Designing a minibinder against an Immunity protein 35 domain-containing protein

The target is an Immunity protein 35 domain-containing protein from Actinomycetes.

Target sequence: MPQITYDEARDLVRAQLEPGWTPGTFCLDDRKIVENDTMFVFAVGAREHLVDGDISYAVAGSVPVVYKETGELALLPSVDVGTDPTVTQRPNPDPTLR

Starting binder sequence: MKVEVQYDKKHKKYLVEVESDRGLDFDFFADEDGDVLNAEEPGKPRPVPEDLDRAVKYAILILRN

Backbone model:
């Protein structure tokens, strides 16, 4: 069974989390590509924080992930993902920042 | 490892931003004592690694000065 692509996973996260988003304006911050062999990791939040720098809109502590084999979306603790030695980060050459 | 903190006076908590030695960026909130908050579940979070815990509390001490 073919694995989900990065673009498909990104669209899935946006589709699931943008409707009804609060606080502020939904933004998927894809300026960096974060993944390991089993999952893509995404950064979502309020544009007012991510772009404009207003800390009162900050959302932190959990991150959406999409498992490559199943296409399942889950929310994981950011500390667990951020301290996972298998997870890597690299610049995205063509971010949407939406 | 680099740790930066910003205090959110409105919500009385710290936004903690980490750049790991491997170049992976992540963030979370900490309470005013520097203990890590987990937005999803207060009863589920694992303890943070000791070096991260110390770095967070030290960054808060510096900011308060």
């Amino acid at each position: 069974m073919p694995q989900i692509t990065y673009d498909e996973a990104r669209d899935l996260v946006r589709a699931q989390l943008e409707p009804g988003w609060t606080p502020g304006t939904f933004c998927l911050d894809d300026r960096k590509i974060v993944e390991n062999d089993t999952m893509f990791v995404f950064a979502v939040g309020a544009r007012e924080h991510l772009v404009d720098g207003d800390i009162s809109y900050a959302v932190a502590g959990s991150v959406p992930v999409v498992y490559k084999e199943t296409g399942e979306l889950a929310l994981l603790p950011s500390v667990d993902v951020g301290t996972d030695p298998t997870v890597t980060q690299r610049p995205n050459p063509d971010p949407t920042l939406r | 490892m680099k740790v930066e903190v910003q205090y959110d006076k409105k919500h009385k908590k710290y936004l903690v931003e980490v750049e790991s030695d491997r170049g992976l960026d992540f963030d979370f909130f900490a309470d005013e004592d520097g203990d890590v908050l987990n937005a999803e579940e207060p009863g589920k979070p694992r303890p943070v690694p000791e070096d991260l815990d110390r770095a967070v509390k030290y960054a808060i001490l510096i900011l308060r000065n």

Every structure and every change in binding described here is a computational prediction, unconfirmed by measurement.

The first candidate makes the binder mutations L15A+D27S and is predicted to perform worse than the starting design, our baseline. On strand 2, L15 rests against target I55 and A58, whereas alanine reaches only I55. On strand 3, serine keeps the backbone hydrogen bond from position 27 to target S78 but gives up packing against target A60. Both mutations trim contact surface, so either could be responsible.

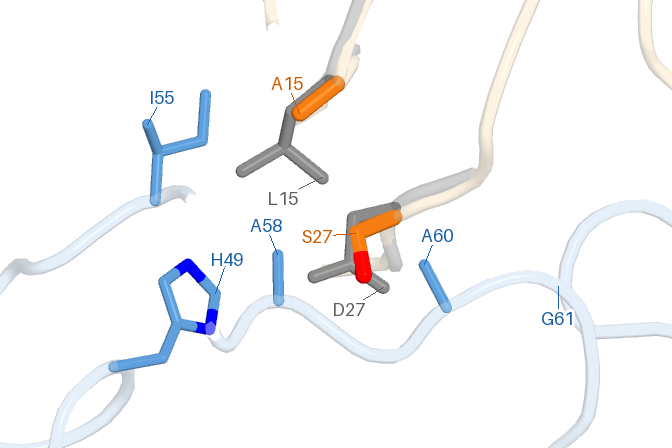
D27S and L15A near target I55, A58 and A60, with old side chains in gray, new ones in orange and target residues in blue. Here and below, any dashes link polar atoms that lie close in one sampled model; only those that persist from model to model count as bonds in the text.

Against the baseline, F26L+E40K likely loses on predicted binding. F26, on strand 3, covers target V79 and G82 in a helix, and the smaller leucine retains only G82. In a binder loop, E40 hydrogen-bonds to target S62, while lysine abandons that partner and merely grazes target L75. New contacts with target G61 apparently do not compensate.

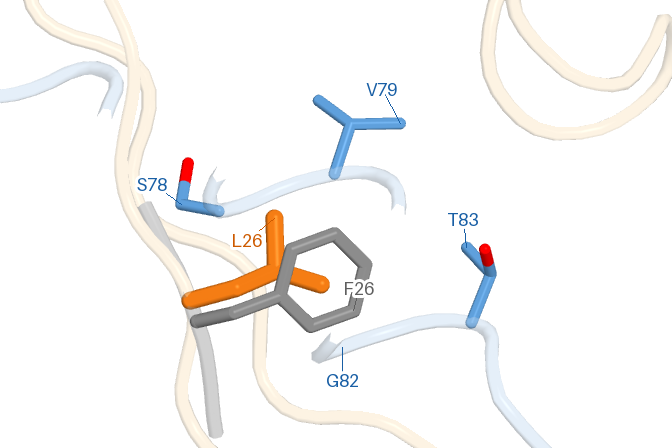
F26L beside target V79, G82 and T83.

Computed binding strength for L24V+A39P seems higher than for the baseline. On strand 3, L24 contacts target V34, G82, V87 and Q89, while valine settles against target V87 and T88. Binder F26 gains target T83, and binder D25 loses its salt bridge to target K32. Loop position 39 has no lasting target contact before or after. Valine may suit the strand and proline may stiffen the loop, but their effects cannot be separated. This candidate becomes the baseline.

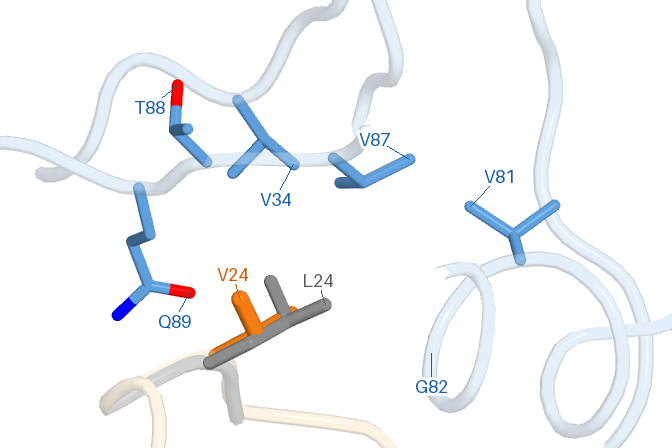
L24V among target V34, V87, T88 and Q89.

The D8N+F29Y candidate is predicted to perform on par with the baseline. D8, on strand 1, only brushes the target, whereas asparagine hydrogen-bonds to the backbone of target I55. On strand 3, tyrosine keeps the packing of F29 against target A58 and A60 and bonds to the A58 backbone, but loses target V59. New hydrogen bonds need not bring a net gain, perhaps because polar groups must shed water to form them. Neither mutation is kept.

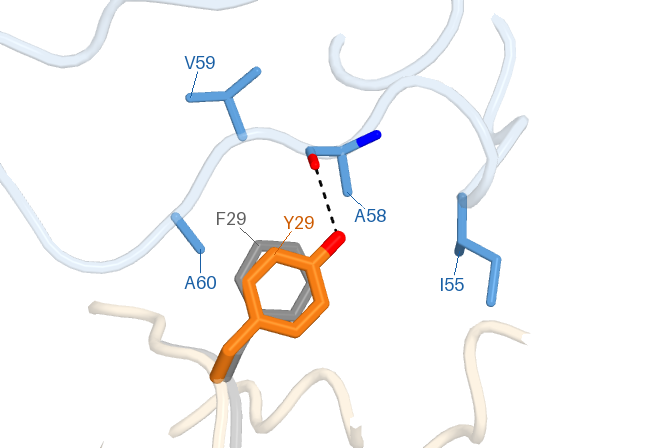
F29Y beside target A58, V59 and A60.

D27Y+P49A likely loses to the baseline on modelled binding. Tyrosine preserves the backbone bonds from position 27 to target G61 and S78, but lies against target H49 instead of A60. Along the same strand, binder G23 and D25 exchange their hydrogen bonds to target Q89 for contacts with target K32. Alanine also removes the contact between loop residue P49 and target T83, so the cost could arise at either site.

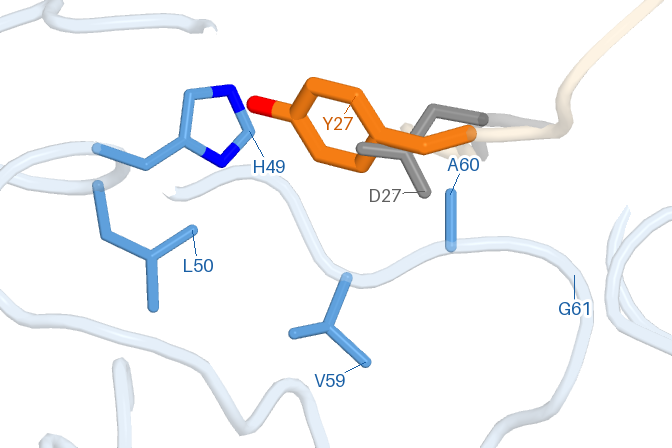
D27Y near target H49, A60 and G61.

Predicted binding for V36I+R46Q seems level with the baseline. At loop position 36, valine and isoleucine alike only skim target V79. R46, also in a loop, lies against target P77 and forms a salt bridge with target D80, while glutamine contacts target V79 instead. The tie suggests that this salt bridge is replaceable, and the baseline stands.

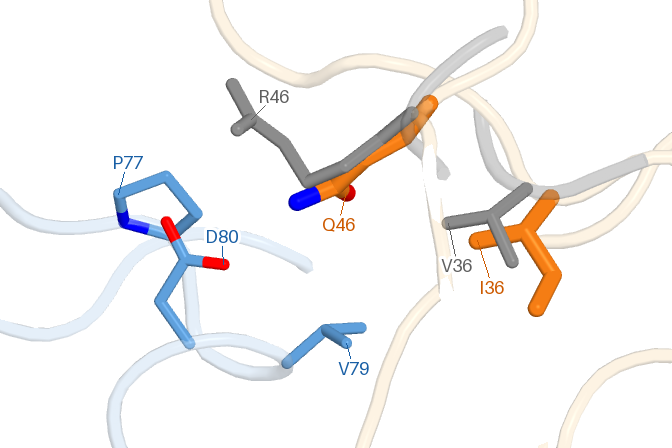
R46Q and V36I around target P77, V79 and D80.

F29L+L52F is predicted to perform far worse than the baseline. The F29 ring spans target A58, V59 and A60, a loop that leucine hardly reaches. On the binder helix, F52 meets target V79 more fully than L52 does, but binder F26 and P49 both lose target T83. The missing ring over small nonpolar residues is a plausible cause, though added bulk at position 52 may contribute.

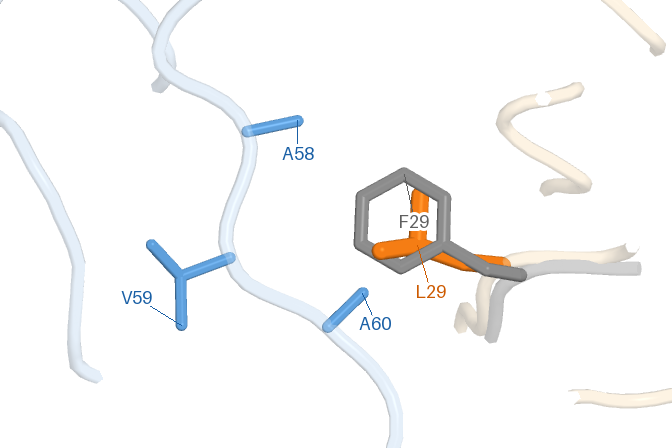
F29L alongside target A58, V59 and A60.

D27A alone likely ties with the baseline on computed binding. Alanine drops the packing against target A60 but keeps the bonds to target G61 and S78, which use the binder's main chain. Binder G23 and D25 again switch from target Q89 to K32, with D25 forming a salt bridge. The aspartate at position 27 looks dispensable in this background, but the mutation is not adopted.

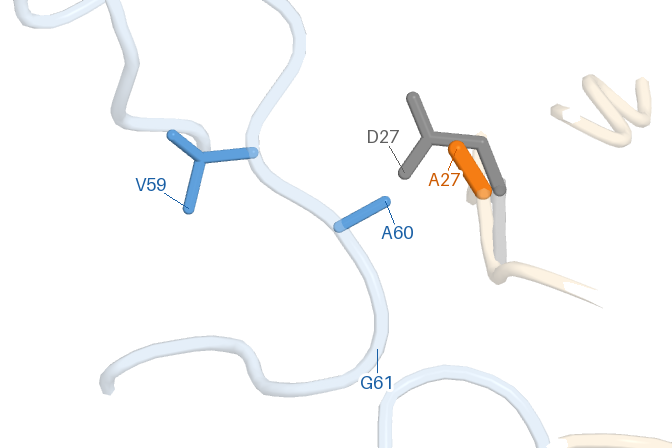
D27A next to target V59, A60 and G61.

Modelled binding for D27F+V36G seems far weaker than for the baseline. The candidate cannot be placed reliably on the target, so there are no new contacts to explain the result. A large ring might disturb the strand where D27 meets target A60, G61 and S78. Glycine might also loosen the binder, even though V36 has little contact with the target.

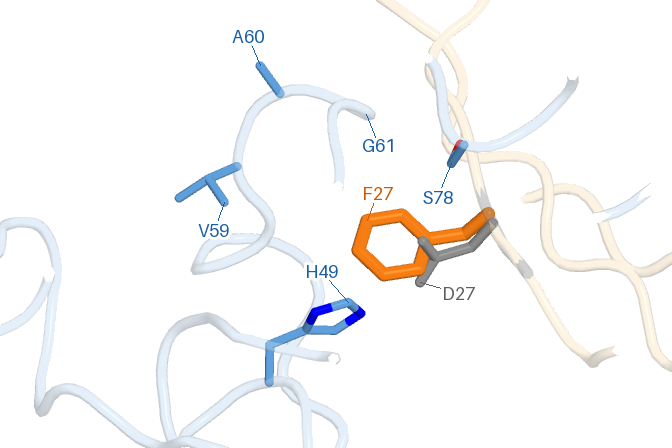
D27F with target H49, A60, G61 and S78.

The K10H+V48F candidate is expected to perform worse than the baseline. Both positions lie in loops. Histidine sits against target S56, which K10 only brushes, and phenylalanine contacts target V79 just as V48 does. Binder V36, N38 and P39 gain contacts too, so the contacts do not account for the decline.

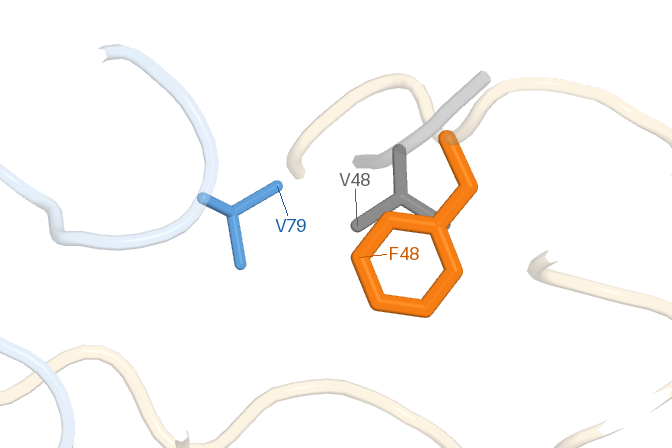
V48F beside target V79.

Against the baseline, R46Y likely wins on predicted binding. Tyrosine keeps the contact with target P77 and replaces the salt bridge to target D80 with a hydrogen bond and packing. Binder P39 now rests on target G61 and P77, although binder P49 loses target T83. Aromatic rings pair well with proline, and a ring tipped with a hydroxyl may fit this patch better than either arginine or glutamine. R46Y joins the baseline.

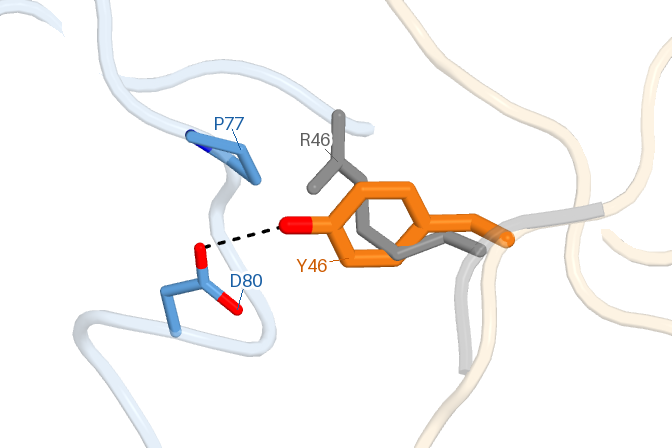
R46Y with target P77 and D80.

When D27A is made in this new baseline, computed binding seems weaker. As before, the backbone bonds to target G61 and S78 survive and packing against target A60 disappears. Binder G23 and D25 lose their backbone bonds to target Q89, and G23 turns to target K32, but this time D25 gains no salt bridge. That difference may matter, and a mutation tolerated in one background need not be tolerated in another. D27 stays.

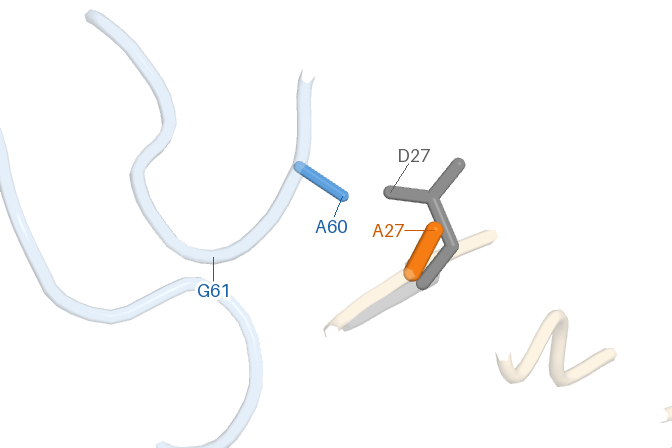
D27A beside target A60 and G61.

F26L+L52W is predicted to perform worse than the baseline. F26 covers target V79, G82 and T83, while leucine shifts to target S78, V79 and G82. Tryptophan reaches from the binder helix to target G82 and T83, yet the pair still falls short. Both candidates carrying F26L decline, which suggests a preference for the ring, although neither isolates it.

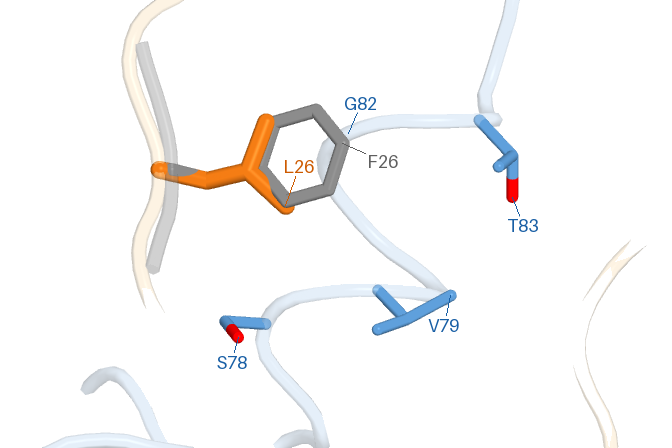
F26L near target S78, V79, G82 and T83.

S20D likely loses to the baseline on modelled binding. Serine and aspartate at this strand 2 position each make only glancing contact with target G82. The changes lie nearby: binder R22 loses target P85, and the backbone bond to target Q89 passes from binder G23 to R22. The added charge may act indirectly by rearranging this turn.

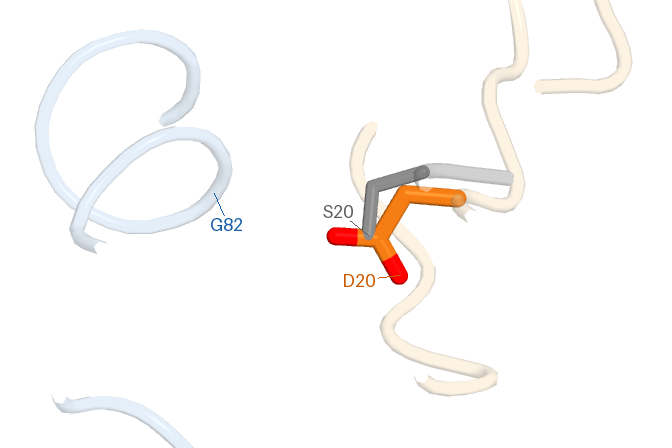
S20D near target G82.

Predicted binding for H11R+E41D seems stronger than for the baseline. Loop residue H11 scarcely reaches target S56, whereas arginine hydrogen-bonds to the backbone of target I55 and A58. Its long side chain ends in donors well suited to exposed carbonyls. Loop position 41 makes no persistent target contact in either form, so R11 is the likelier contributor, though it is not tested alone. Both mutations enter the baseline.

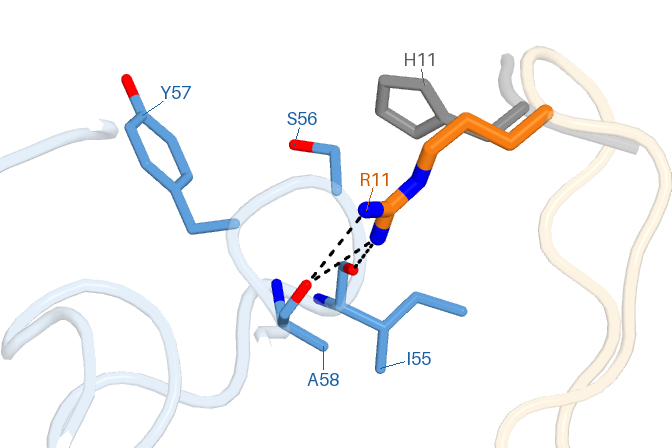
H11R among target I55, S56, Y57 and A58.

R22Y+P39E is predicted to perform far worse than the baseline. From its loop, R22 hydrogen-bonds to the backbone of target G82, D84 and V87 and leans on target P85. Tyrosine lacks arginine's spread of donors and holds none of these contacts. Glutamate likewise loses the packing of P39 against target G61 and P77. Separate patches are lost together, so their shares of the damage are unknown.

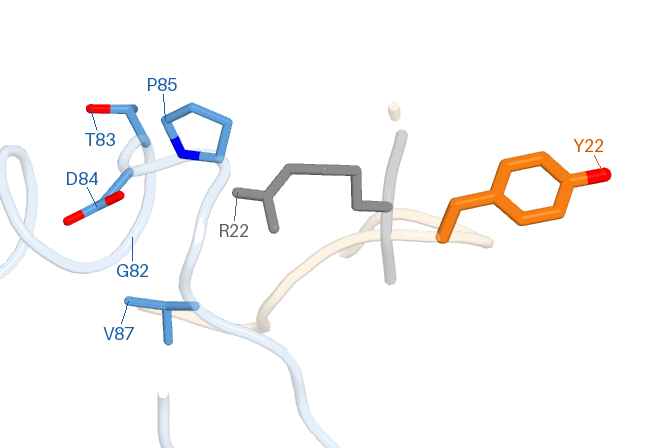
R22Y near target G82, D84, P85 and V87.

The best design overall carries H11R+L24V+A39P+E41D+R46Y. It is predicted to bind far better than the starting design, and its interface is modelled with confidence.

Final binder sequence: MKVEVQYDKKRKKYLVEVESDRGVDFDFFADEDGDVLNPEDPGKPYPVPEDLDRAVKYAILILRN

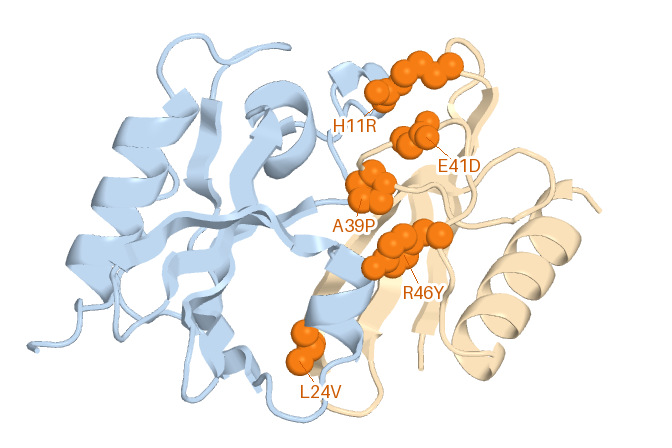
The whole final complex, with the target in pale blue, the binder in pale orange and side chains that differ from the start as orange spheres.

The predictions favor a binder whose strand 3 carries the interface, with backbone bonds from G23 and D25 to target Q89 and from D27 to target G61 and S78. Along that strand, they favor a compact valine at 24 against target V87 and T88, phenylalanines at 26 and 28 against the helix bearing target V79, and an aromatic ring at 29 over target A58 to A60. Aspartate is the safest choice tried at 27, and binder L15 adds nonpolar cover for target I55 and A58.

In the surrounding binder loops, the predictions favor arginines at 11 and 22 to bond with the target backbone, proline at 39 against target G61 and P77, and tyrosine at 46 against target P77 and D80. Of the adopted mutations, only R46Y shows its benefit in isolation. The changes to avoid, mostly inferred from paired mutations, are smaller side chains at 15, 26 or 29, large rings at 27, 48 or 52, aspartate at 20, and the joint loss of R22 and P39.